Scientist: The target is a DUF6093 family protein from Streptomyces: MTSALDRLLAQGQMAARQLMTDRCRIEHSAGTDTTDDGQDIEQITTMYEGRCRVRPAAQAATTDRSGTVIVETWSYTVSVPLSVAGVRTGDAVQILASDDPALVGRRLRVKSIDRGTQITARRLACEEVAR

The starting binder is a nanobody: QVQLQESGGGLVQAGGSLRLTCALSERVPSSAVLGWFRQPPGKEREFVASLFWSDGRSHYTDSVKGRFTISRDNAENTLYLQMNSLKTEDTAVYYCAALPIFEDEGLGAKLYWGQGTQVTVSS

What does the site look like?

Colleague: Numbering each chain sequentially, the binder's F37, L99, L111 and W113 cover a hydrophobic helix face bearing the target's L5, L8 and L9. CDR3 also reaches the target's strand arginines R53, R55 and R123. Structures and binding outcomes here are all predictions, with no experiments behind them.

Scientist: R57S/G108A: good idea or bad idea for binding?

Colleague: Good idea; predicted affinity rises, making this the parent. In CDR2, R57's hydrogen bond to target Q18 gives way to a backbone bond from S57 to target Q11. CDR3's A108 makes no lasting contact, while E103 gains a salt bridge to target R123. Either mutation could be responsible.

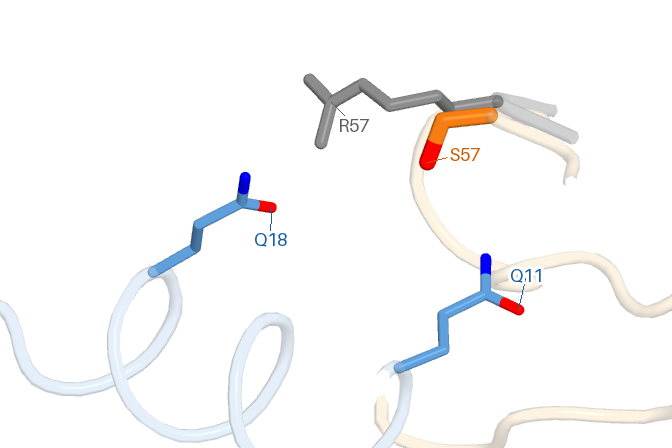
R57S near target Q11 and Q18, with the old side chain gray, the new orange and target residues blue. Only one of the repeated predictions is pictured each time, with dashes for its possible hydrogen bonds; a bond that most other predictions lack is treated as absent in the text.

Scientist: Does S31L/D104E gain or lose affinity against the parent?

Colleague: Neither; predicted affinity is conserved. CDR1's L31 settles against target L19, but the longer E104 loses D104's salt bridges to target R53 and R55. The effects may cancel, and the parent stays.

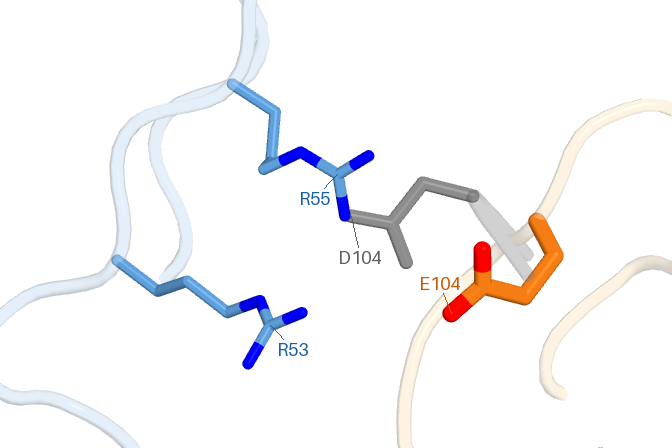
D104E with target R53 and R55.

Scientist: Does A32S/K110S make it a weaker binder?

Colleague: Yes, it's predicted to be weaker. Neither position holds a steady contact before or after. Binder F52 leaves target L19, but hydrogen bonds form elsewhere, so the cause is unclear.

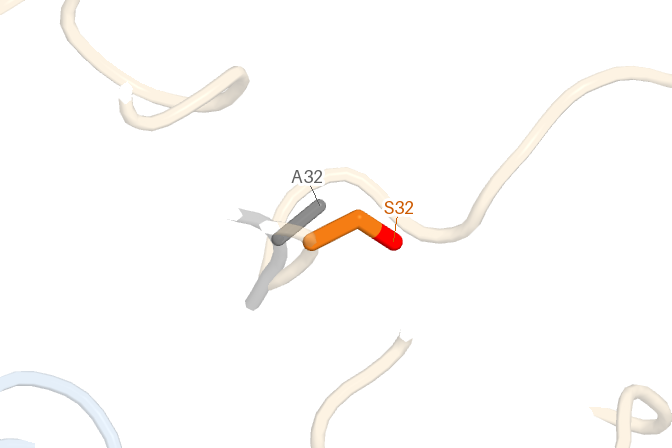
A32S, with no target residue close enough to draw.

Scientist: With P100G/K110S, does the binder hold on any differently?

Colleague: Not really, in the model. These previously detached CDR3 positions now just graze target T120 and I119. Binder E105 gains a salt bridge to target R53, perhaps offsetting lost CDR2 contacts.

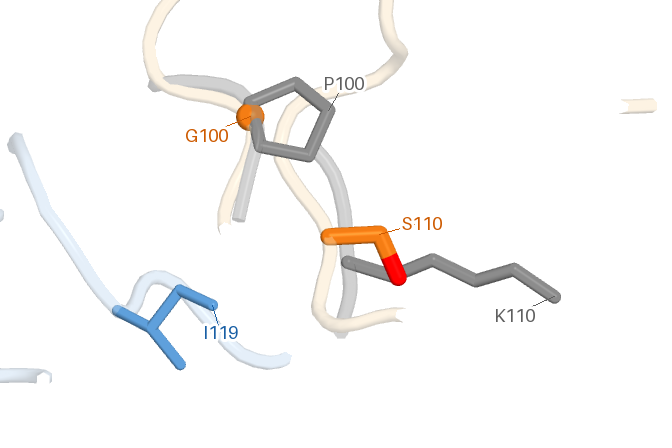
P100G/K110S with target I119.

Scientist: Is A32S/D55N harmful or helpful to the complex?

Colleague: Harmful, by prediction. S32 stays clear of the target, and neutralizing CDR2's D55 removes only a faint touch on target Q18. That hardly explains the decline.

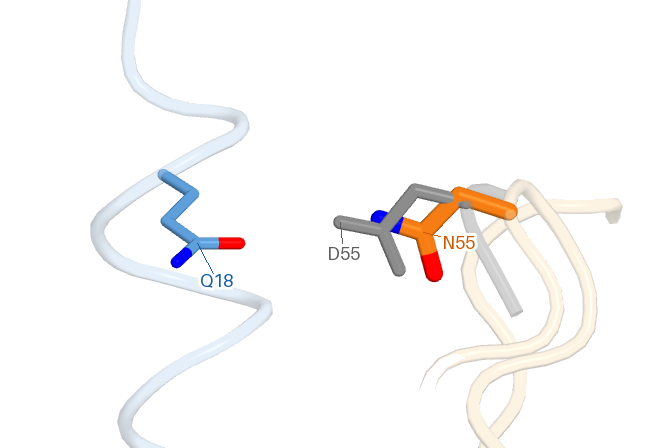
D55N with target Q18.

Scientist: Should we expect L99T/D104Q to improve the binder?

Colleague: No, expect a steep decline, with no reliable pose. The parent's L99 rests on target L8, and D104 pairs with target R53 and R55. Threonine offers less hydrophobic surface and glutamine no charge, so both losses may matter.

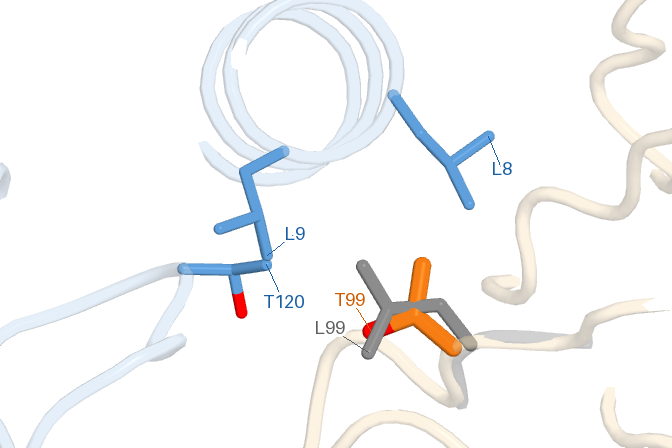
L99T with target L8, L9 and T120.

Scientist: D104A/L111Y: good idea or bad?

Colleague: Bad idea; predicted binding drops. The larger Y111 adds target L8 to its contact with L5, but alanine cannot keep D104's salt bridges, and binder E103 loses target R123. The lost charge pairing plausibly outweighs the extra packing.

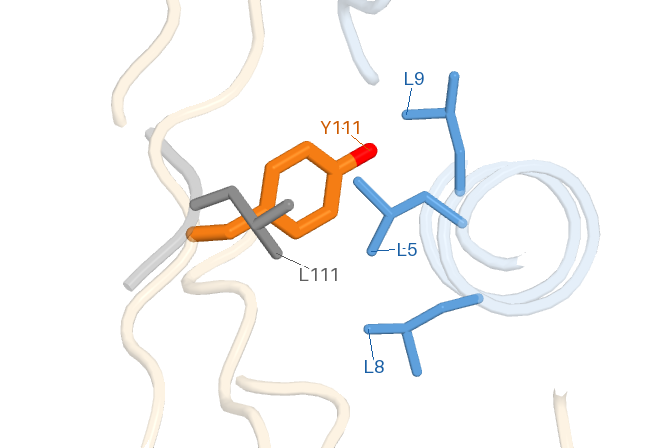
L111Y with target L5, L8 and L9.

Scientist: Does S31G/S50L gain or lose affinity?

Colleague: It loses a great deal of predicted affinity and has no trustworthy pose. The parent's S31 only brushes target L19, whereas CDR2's S50 hydrogen-bonds to target Q11. Leucine is bulkier and lacks that hydroxyl, making it the likelier cause.

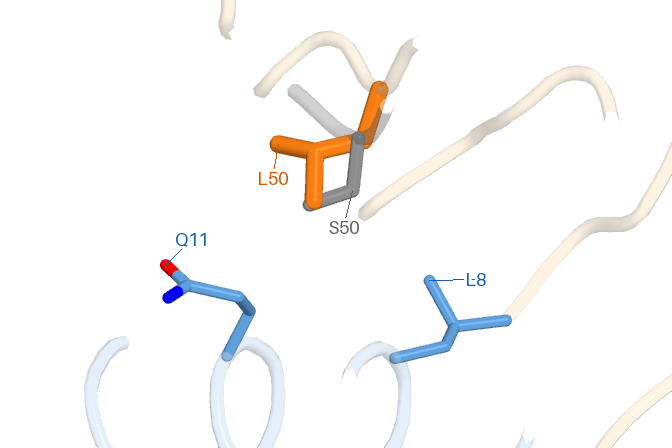
S50L with target L8 and Q11.

Scientist: Does L51D/L99V weaken the binder?

Colleague: Yes, severely in the prediction, leaving its placement uncertain. Valine may be too short to reach target L8 as L99 does. CDR2's L51 scarcely meets target Q11, though a charge there might disturb the nanobody's fold.

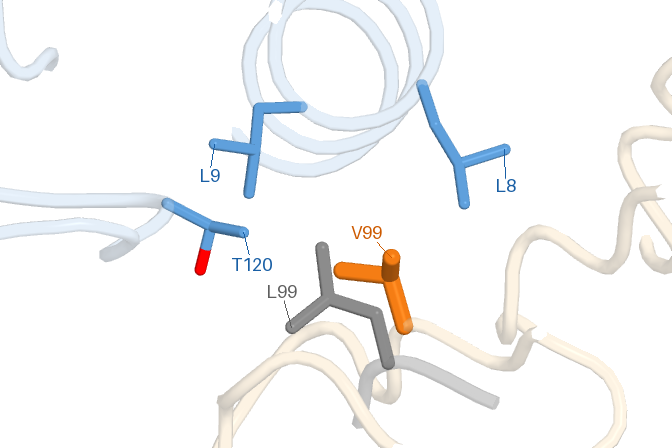
L99V with target L8, L9 and T120.

Scientist: Does S58P/E103G change the binder's hold?

Colleague: No, the modelled hold is about the same. P58 gives up a marginal touch on target Q11. Glycine removes E103's salt bridge to target R123, but binder F102 now bonds to that arginine through its backbone and contacts target A121, possibly compensating.

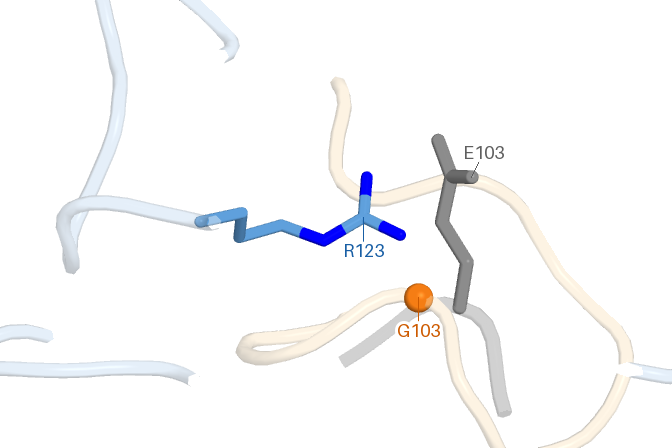
E103G with target R123.

Scientist: Is L51F/S58D harmful or helpful?

Colleague: Neither; it's predicted to be roughly neutral. Both positions only skim target Q11 in the parent. F51 still does and D58 loses touch, so little changes at the interface.

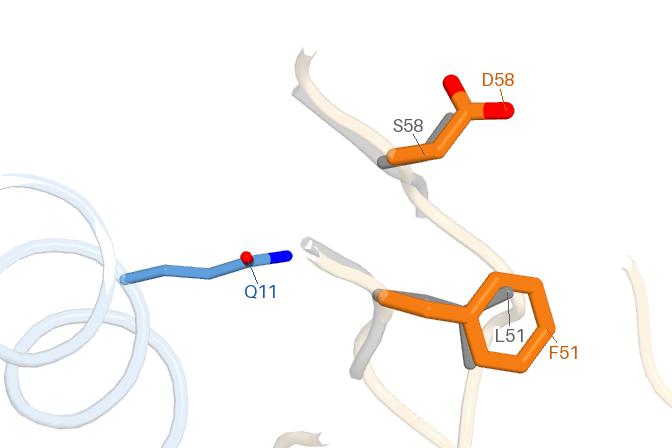
L51F/S58D with target Q11.

Scientist: Should we expect an improvement from A32S/P100G?

Colleague: Yes, improvement is expected, and this becomes the parent. Neither position contacts the target steadily before or after, but the pose shifts. Binder S31 and E103 now lie against target L19, F52 moves from L19 to Q11, and CDR3's L107 sits among target A16, L19, M20, R53 and S79. Replacing rigid proline with glycine may let the loop resettle, although neither mutation brought a gain in its earlier pairings.

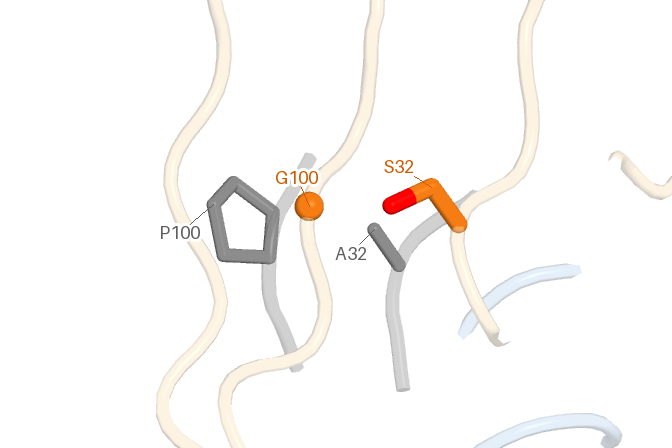
A32S/P100G, with no target residue near enough to show.

Scientist: A108P/L111V: good or bad for binding?

Colleague: Bad; predicted affinity falls sharply. V111 still reaches target L5, but P108 loses A108's contact with target R123, and binder E103 lets go of target L19 and R53. Proline may restrict the loop's shape, though valine could contribute.

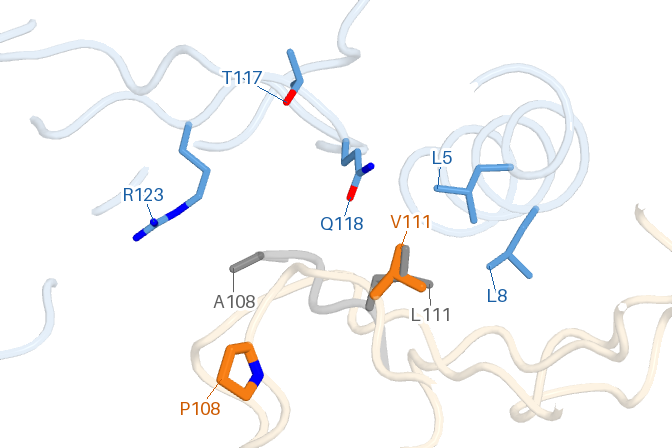
A108P/L111V with target L5, L8, T117, Q118 and R123.

Scientist: Does I101E/L107I gain or lose affinity?

Colleague: It loses heavily in the prediction, with no dependable pose. The parent's I101 lies against target G12 and A16, a nonpolar patch that probably suits a charge poorly. Isoleucine also changes the shape filling L107's pocket.

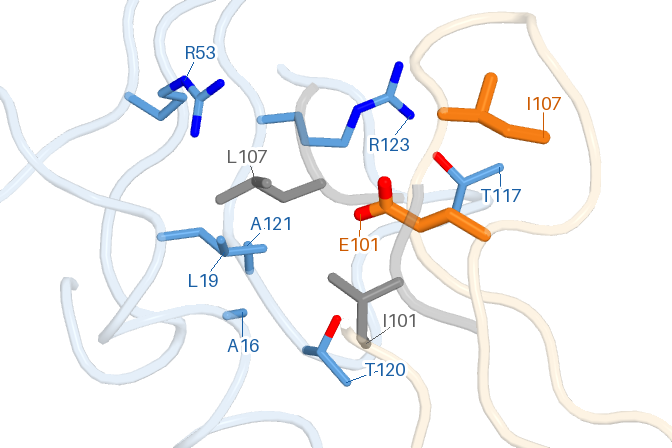
I101E/L107I laid onto the parent's pose, with target A16, L19, R53, T117, T120, A121 and R123.

Scientist: Does L34Y/L107I make it weaker?

Colleague: Yes, predicted binding is weaker. CDR1's position 34 only grazes target L8 either way, while I107 loses all of leucine's steady contacts. The two are isomers, so branching nearer the backbone may spoil the fit.

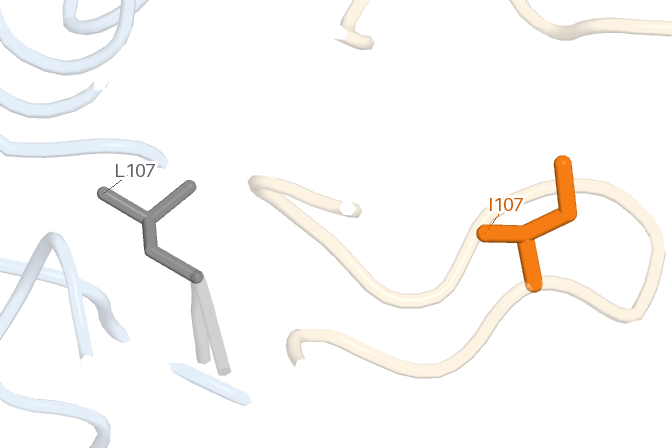
L107I, with the old binder laid onto the new pose and no target residue close enough to draw.

Scientist: Does L107P/A108L alter its hold?

Colleague: Yes, it loses much of its modelled hold. P107 leaves the pocket, merely brushing target D114, I119 and R123, and L108 trades target R123 for I119. Binder G106 also loses its backbone bond to target S79, suggesting a displaced loop.

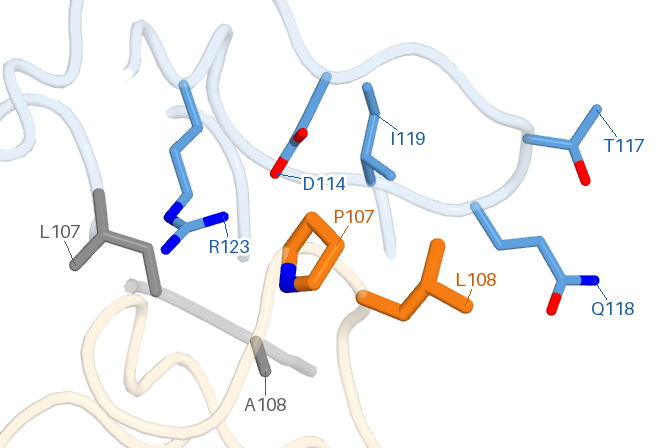
L107P/A108L, with the old binder laid onto the new pose, and target D114, T117, Q118, I119 and R123.

Scientist: Is S50N/I101T harmful or helpful?

Colleague: Very harmful, by prediction, and no convincing pose emerges. Asparagine may be too large to reproduce S50's bond to target Q11, while threonine puts a smaller, polar group where I101 covers target G12 and A16. Their effects can't be separated.

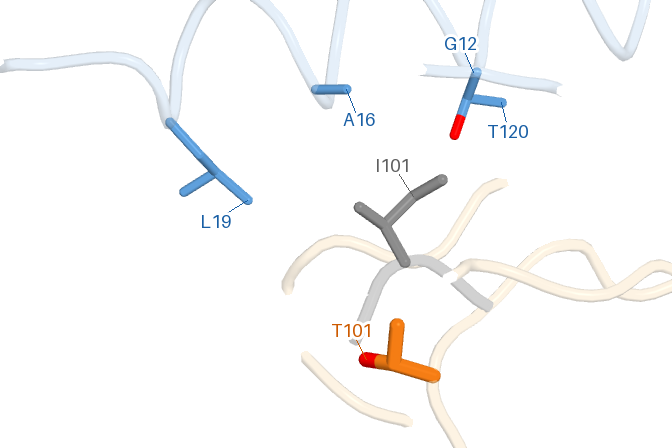
I101T laid onto the parent's pose, with target G12, A16, L19 and T120.

Scientist: Which design comes out best overall?

Colleague: The one carrying A32S/R57S/P100G/G108A, predicted to bind far better than the start, with a moderately confident interface: QVQLQESGGGLVQAGGSLRLTCALSERVPSSSVLGWFRQPPGKEREFVASLFWSDGSSHYTDSVKGRFTISRDNAENTLYLQMNSLKTEDTAVYYCAALGIFEDEGLAAKLYWGQGTQVTVSS

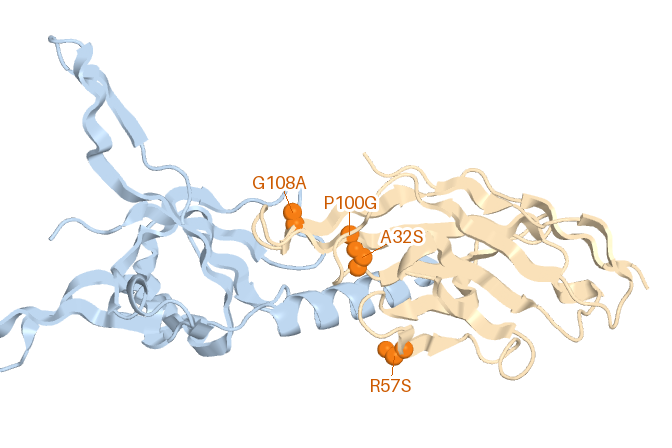
The final complex, target pale blue and binder pale orange, with side chains that differ from the start as orange spheres.

Scientist: So what does this target want from a binder?

Colleague: The predictions favor hydrophobic cover along its helix: binder F37, L99, L111 and W113 over target L5, L8 and L9, and I101 over G12 and A16. They also favor a small hydrogen-bonding serine at binder position 50 for target Q11, and leucine at 107 for the pocket around target L19 and M20.

At the target's strands, binder E103 pairs with R53, while the backbones of D104, E105 and G106 bond to R55, R123 and S79. That arrangement appears with S32 and G100 together.

Since mutations come in pairs, the cautions are inferences: avoid shortening L99, making 101 polar, enlarging S50, removing the charge at 104, replacing L107, or putting proline at 108.